Target, the ferredoxin component of a gammaproteobacterial naphthalene 1,2-dioxygenase system: MSWIGVCDAEQVQEDFPYSGNIDGKEIGIYLIDGEYYALEDVCPHAYALLSQGFVEDGKVECPLHEAVFDVKTGQCLHGPGGRNLNRYPVRVYDNQIQITFIEENVA

Starting design, a 70-residue minibinder: QLYLFYQYLDKKDKLLIKAYFIPDPEIGKSLVKIYVRRGGKRERYRFWVDSTDKEIIKKIIEEFLRRILQ

The two are predicted to dock like this:
């Protein structure tokens, strides 16, 4: 298991998630109730970055077609298609957000 | 393709704004989408602009925001 540096912890805010491309994957980093979460960032329905959308009550809404996902679980709550988001383990190490590409969301 | 044009957060007044546009070059128009959260309430606006020029769209969005935030 290898941890990959993404950003400084201060770059992630509750209303402004971090959006980045890490090893060719678009990743969104969210802060919800003091905890960090890492999700695939491209909406399954069409190309739009979920981290640029609307975050409220632990959910993110895609800005293009208004699909809604639970940030903590990656579960699709609303919208066309219904596919859940891949999740990635996340930690804070040395004030840096780090992820690994071993997905947590095993159906 | 959707472009995030503007985002603003004022934690003191609990105001969040995000504004996007989706140009359609084939018809020469852009769809503007604006999300506003204030006082715990969510407001959503969408309208067409007869341009794909970013500076024209920016001025239209700025004027619209000025009017709804009065």
């Amino acid at each position: 298991m290898s941890w990959i540096g993404v950003c400084d912890a201060e770059q992630v805010q509750e209303d402004f998630p971090y959006s980045g491309n890490i090893d060719g994957k678009e990743i969104g980093i969210y802060l919800i109730d003091g905890e960090y979460y890492a999700l695939e960032d491209v909406c399954p329905h069409a190309y739009a970055l979920l981290s640029q959308g609307f975050v409220e009550d632990g959910k993110v809404e895609c800005p293009l077609h208004e699909a809604v996902f639970d940030v903590k679980t990656g579960q699709c709550l609303h919208g066309p298609g219904g596919r859940n988001l891949n999740r990635y383990p996340v930690r804070v190490y040395d004030n840096q957000i780090q992820i690994t590409f071993i997905e947590e969301n095993v159906a | 393709q959707l472009y995030l044009f503007y985002q603003y957060l004022d934690k003191k007044d609990k105001l969040l704004i995000k504004a996007y546009f989706i140009p359609d070059p084939e018809i020469g128009k852009s769809l503007v989408k604006i999300y506003v959260r204030r006082g715990g309430k969510r407001e959503r606006y969408r309208f067409w602009v007869d341009s794909t020029d970013k500076e024209i769209i920016k001025k239209i969005i700025e004027e619209f925001l000025r009017r709804i935030l009065q």

The target site combines hydrophobic side chains (F16, F54, P63, L64), acidic ones (D15, E56, E61, E66) and accessible backbone around Q52 and G53. The binder covers it mainly with side chains from four strands. Every structure here is predicted, and every binding outcome is inferred from those predictions, with nothing measured. Each variant edits the binder's working design, the best so far, which is initially the starting design.

Problem: What do L2N, K33R and E62R do to the binder?

Solution: Predicted binding is weaker. In the working design, loop residue L2 rests against target P63 and L64, while K33 on strand 3 hydrogen-bonds to their backbone and pairs with target E66. The binder's helical E62 has no steady contact. The variant cannot be placed reliably, so the responsible edit is unclear.

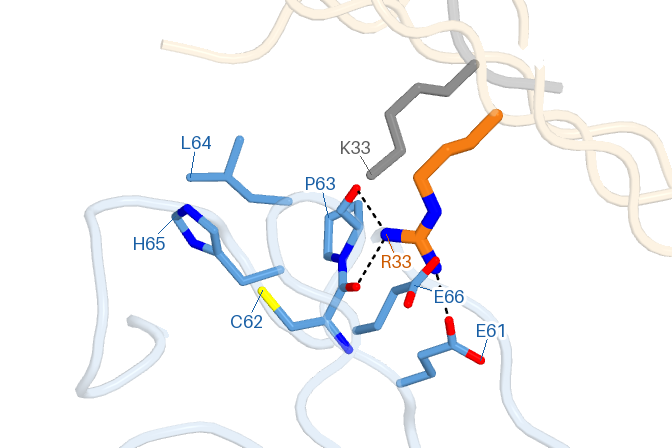
K33R is shown with the old side chain gray, the new one orange, and target residues including P63, L64 and E66 blue. In every panel, a dashed line is a polar contact in that particular model; the text counts only contacts that most of the models share.

Problem: How do Q7I and K18Y fare?

Solution: The pair is predicted to be harmful, leaving no dependable pose. Binder Q7 and K18 both touch target F16, and K18, on strand 2, also hydrogen-bonds to the backbone of target D15 and G53. Tyrosine probably cannot reproduce the bonds of lysine's flexible amine.

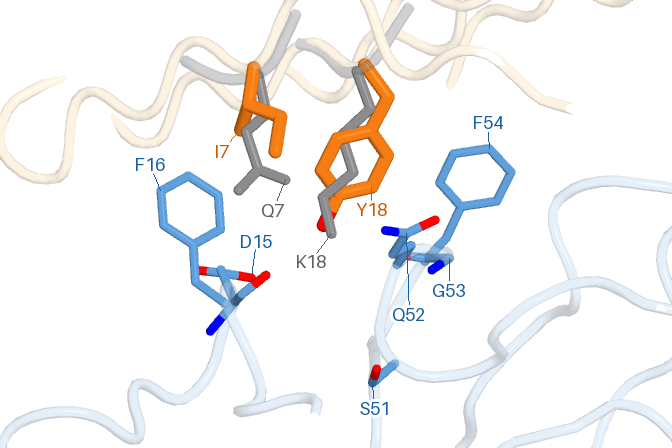
K18Y and Q7I are overlaid on the earlier pose near target D15, F16 and G53.

Problem: What follows from L9R, K14G and V36I?

Solution: Predicted binding is about the same, and the edits are not kept. On strand 1, R9 retains leucine's contact with target F16 and adds a hydrogen bond to target Q13 and a salt bridge to D15. Binder R42 stops packing against target E56, perhaps offsetting this. Binder positions 14 and 36 stay out of the interface.

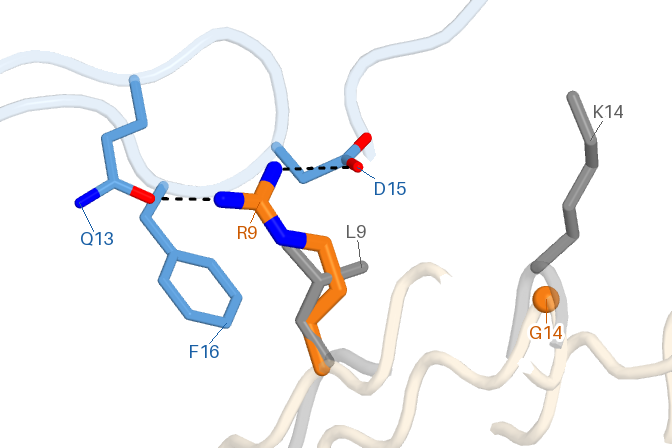
L9R and K14G appear with target Q13, D15 and F16.

Problem: What about L9D with R42N?

Solution: Binding is predicted to weaken, and the placement becomes uncertain. The edits replace a leucine touching target F16 and an arginine paired with target E56. A more negative binder may suit this acidic site poorly.

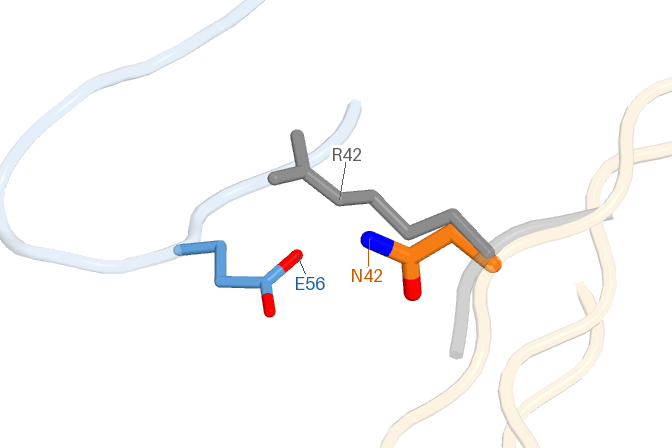
R42N is overlaid on the earlier pose beside target E56.

Problem: How do Y20N, K33R and Y35L affect binding?

Solution: They are predicted to be harmful. Binder Y20 and Y35, on strands 2 and 3, both lie against target F54 and hydrogen-bond to the target's Q52 backbone and E56, respectively. No trustworthy pose shows what their replacements do.

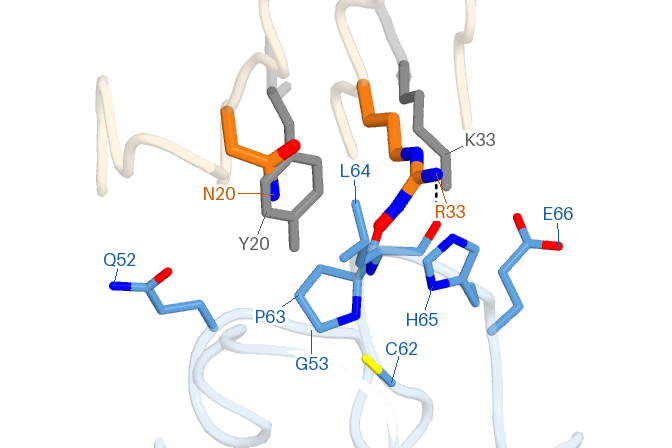
K33R and Y20N appear with target Q52, P63 and E66.

Problem: What if Y20N and Y35L come with R42V?

Solution: Predicted binding is again weaker, with no settled pose. Binder Y35 and R42 both make polar contacts with target E56, which leucine and valine side chains cannot supply.

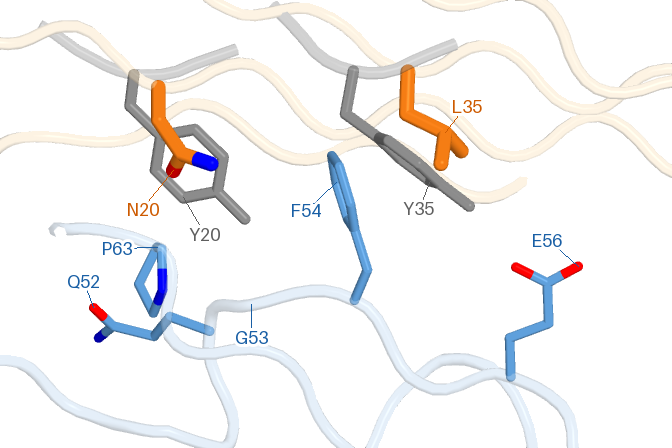
Y20N and Y35L are drawn near target Q52, F54 and E56.

Problem: And L15I with Y20N and Y35L?

Solution: This variant is also predicted to bind more weakly, and its placement is unresolved. Binder L15 has no steady target contact, so suspicion falls on the shared tyrosine edits, at least in this sequence background.

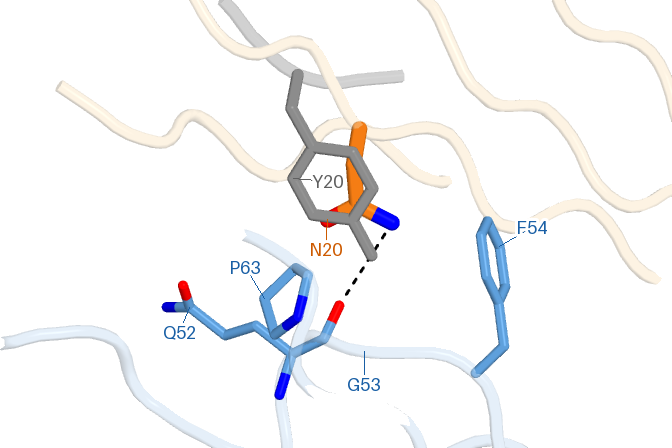
Y20N is shown beside target Q52, G53, F54 and P63.

Problem: What is the effect of L2W and Q7L?

Solution: The predicted effect is harmful. Binder L2 touches target P63 and L64, and Q7 touches target F16. Although both replacements could in principle suit hydrophobic partners, no reliable complex emerges.

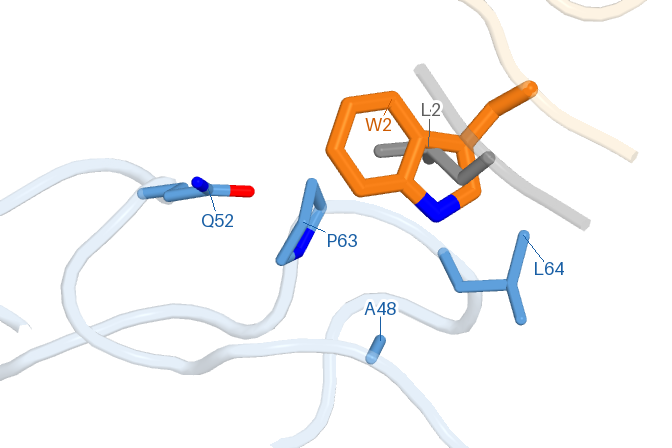
L2W is drawn with target A48, Q52, P63 and L64.

Problem: How does L2Y with K18S compare?

Solution: Predicted binding is weaker, and the pose is doubtful. Serine is probably too short to reach the target's D15 and G53 backbone as lysine does, though the new ring at binder position 2 may also contribute.

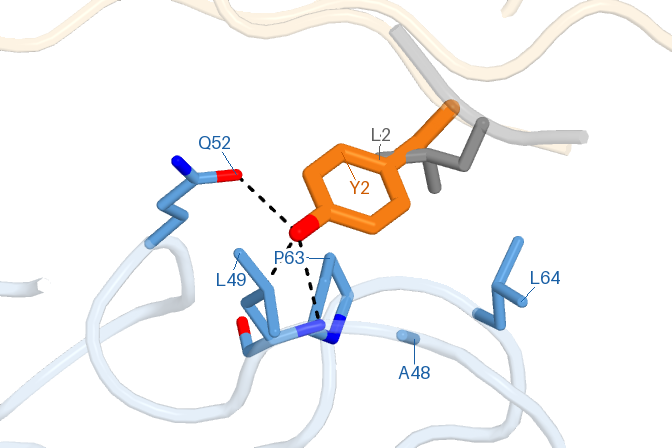
L2Y appears near target A48, L49, P63 and L64.

Problem: What happens with Q7M and Y35K?

Solution: They are predicted to be harmful, with no clear placement. Losing the binder ring that lies against target F54 may matter, but cannot be separated from the change next to target F16.

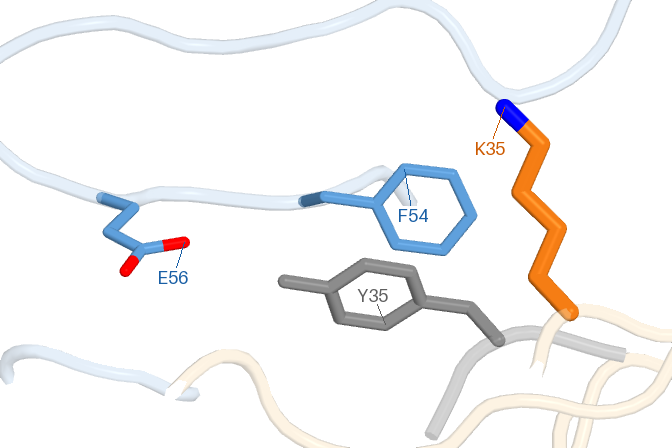
Y35K is overlaid on the earlier pose by target F54 and E56.

Problem: What do F5Y and R42T do?

Solution: Predicted binding is stronger, and both edits join the working design. On strand 4, T42 trades arginine's salt bridge with target E56 for a hydrogen bond and touches target F54. Binder Y35 gains contact with target E61, while binder position 5 has no steady contact either way. Threonine's compact fit is a plausible cause, though neither edit is tested alone.

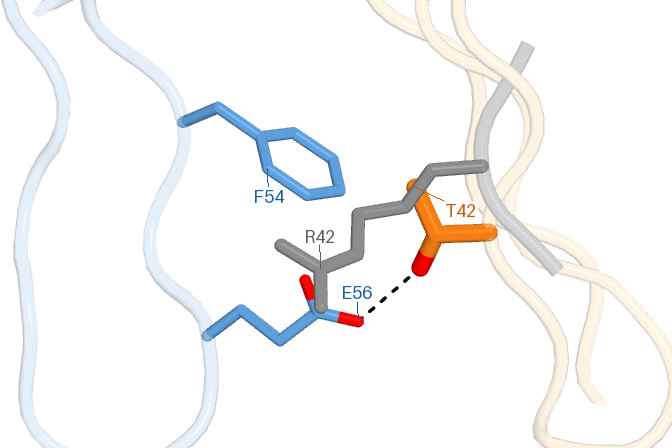
R42T is shown with target F54 and E56.

Problem: How do L4N and K33F fare?

Solution: Predicted binding is far weaker, with no credible pose. Binder L4 had touched target Q52. Phenylalanine can make neither K33's bonds to the target's P63 and L64 backbone nor its salt bridge to target E66, which is likely costly.

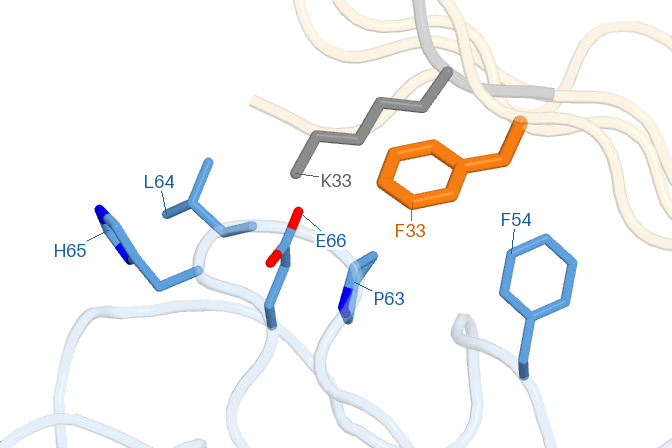
K33F appears among target F54, P63, L64 and E66.

Problem: What follows from K18R and K41R?

Solution: The pair is predicted to be harmful. Binder R18 keeps the backbone bonds to target D15 and G53 but leans on target Q52 instead of F16. Binder K11 gains target Q13, Y35 loses target E61, and binder position 41 stays uninvolved. Preserving charge is apparently not enough.

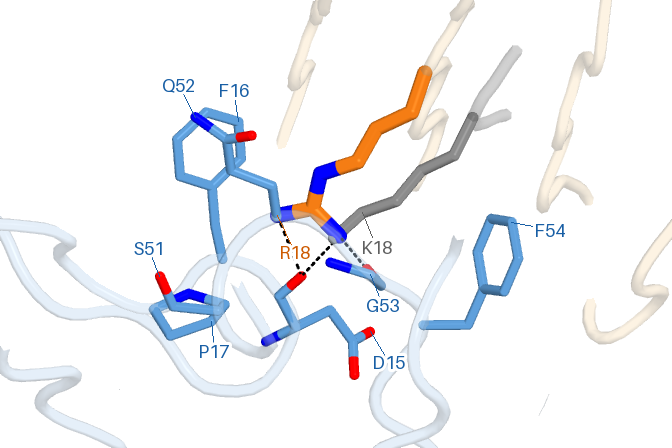
K18R is drawn near target D15, F16, Q52 and G53.

Problem: What about K18H with R46H?

Solution: Predicted binding is weaker. Binder H18 bonds to the target's G53 backbone and touches F54, but gives up target D15 and F16. Binder H46 loses arginine's salt bridge to target E66. Binder L16 also leaves target F16, and Y20 shifts its backbone bond from target Q52 to P63. Either edit could be responsible.

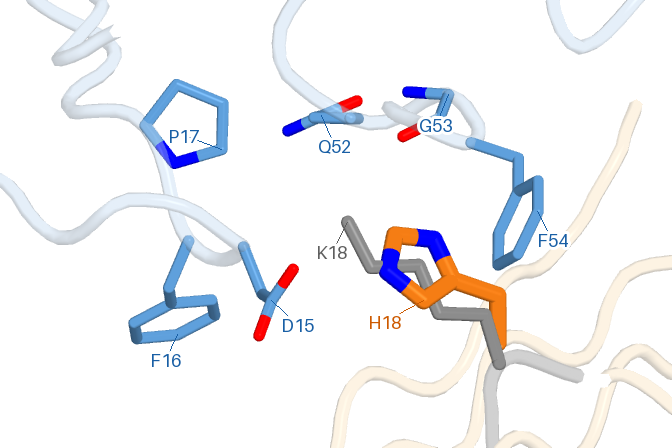
K18H is shown with target D15, F16, G53 and F54.

Problem: How do L2N, D13K and K33R affect binding?

Solution: They are predicted to be helpful, and all are carried forward. Binder N2 touches target L64 but no longer P63, while neighbouring Y3 now engages target A48, Q52 and the L49 backbone. Binder R33 keeps its bonds to target P63 and E66, but not L64. Binder L4 and L16 lose target Q52 and F54, respectively. Binder K13 makes no steady contact, though its charge may suit the acidic target. L2N and K33R fared worse earlier alongside E62R, so context seems to matter.

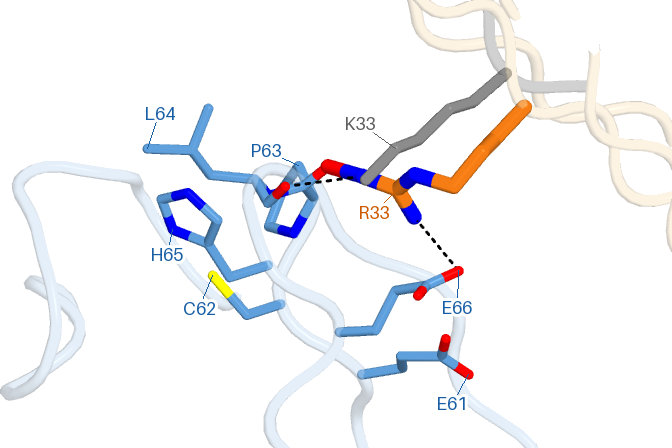
K33R appears beside target E61, P63, L64 and E66.

Problem: What is the effect of Y6L, Y20N and F21I?

Solution: Binding is predicted to weaken. Binder N20 keeps the backbone bond to target Q52 and touches target F54 and P63, but loses G53. Binder K18 exchanges target D15 and F16 for the S51 backbone, and Y35 exchanges its bond to target E61 for the V55 backbone. Binder positions 6 and 21 lack steady contacts, so any effect of theirs is probably indirect.

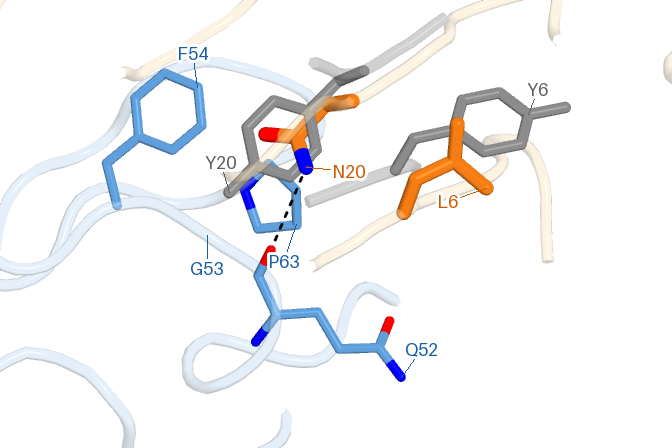
Y20N and Y6L are drawn with target Q52, G53, F54 and P63.

Problem: What happens with Q7V, L16I and R37D?

Solution: The set is predicted to be very harmful, and no reliable pose remains. Binder Q7 and L16 had touched target F16, while R37 on strand 3 formed salt bridges with target D15 and E56. Aspartate there would probably repel both.

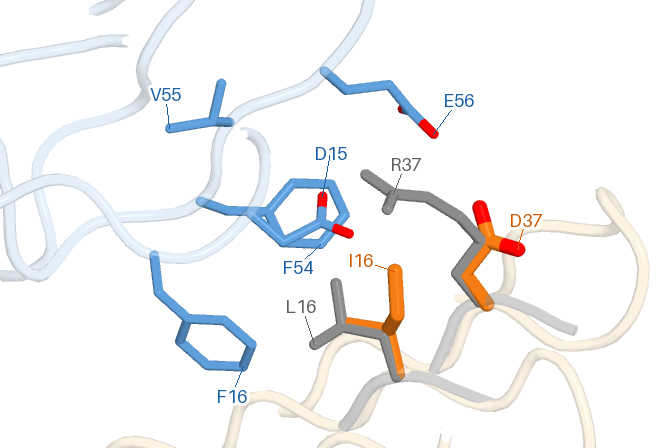
R37D and L16I are overlaid on the earlier pose near target D15, F16 and E56.

Problem: How do Y20N, F21I and Y35L fare?

Solution: Predicted binding is far stronger, and this becomes the working design. Binder N20 bonds to the target's Q52 backbone and touches F54 and P63. Binder L35 keeps target F54 but releases E61, and I21 stays off the interface. Binder Y5 gains a bond to target Q52, and L9 and K11 reach target Q13, while binder K18, R33 and R37 lose bonds to target D15, P63 and E56, respectively.

The smaller side chains may seat better together around target F54. Yet Y20N with Y35L fared worse in variants of the starting design, as did Y20N with F21I alongside Y6L later. The gain seems to depend on the combination and its background, and the contacts do not fully explain its size.

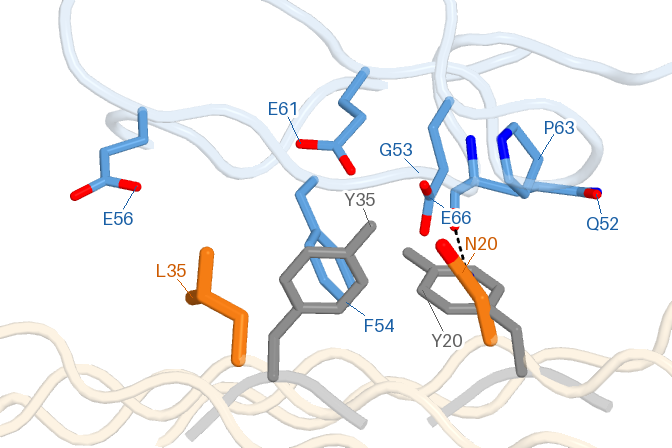
Y20N and Y35L appear with target Q52, F54, E61 and P63.

Problem: What do Y5L, K11I and N20Y do?

Solution: Predicted binding is far weaker, the pose is uncertain, and the edits are dropped. Leucine cannot make binder Y5's hydrogen bond to target Q52, K11I alters a loop contact with target Q13, and tyrosine may no longer fit where N20 meets target F54. Their shares cannot be separated.

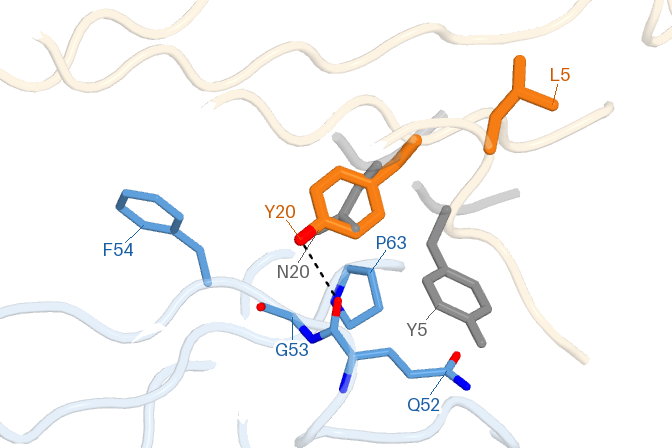
N20Y and Y5L are shown near target Q52, G53, F54 and P63.

The best design overall carries L2N, F5Y, D13K, Y20N, F21I, K33R, Y35L and R42T. Its predicted binding is far stronger than that of the start, and its interface is modelled with confidence.

Final sequence: QNYLYYQYLDKKKKLLIKANIIPDPEIGKSLVRILVRRGGKTERYRFWVDSTDKEIIKKIIEEFLRRILQ

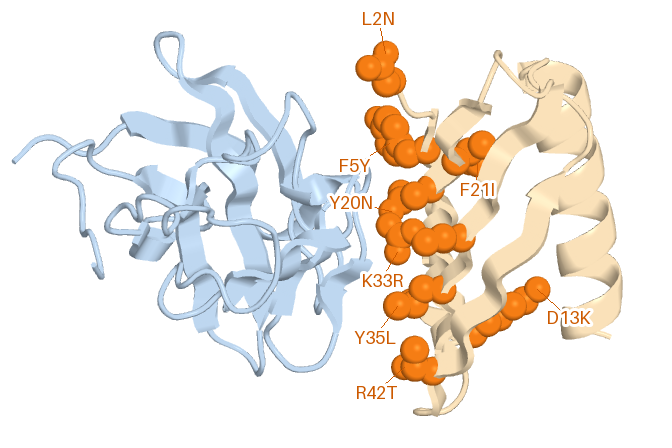
The final complex shows the target in pale blue and the binder in pale orange, with side chains that differ from the start as orange spheres.

The predictions favor a binder that covers the target's hydrophobic residues and meets its acids with positive charge, although every lesson here comes from combined edits. Binder Q7, L9, L16 and K18 surround target F16, and lysine, which also bonds to target backbone, is the preferred residue at position 18. In the final background, compact N20 and L35 meet target F54, I22 covers target L64, and tyrosines at binder positions 3 and 5 hydrogen-bond to target Q52. Arginines at binder positions 33, 37, 44 and 46 pair with the target's D15, E56, E61 and E66, while a small polar threonine serves at binder position 42. The predictions argue against acidic residues at binder positions 9 and 37, an aromatic ring at 2 or 33, replacing K18, and assuming that the smaller residues at 20 and 35 will help in any background.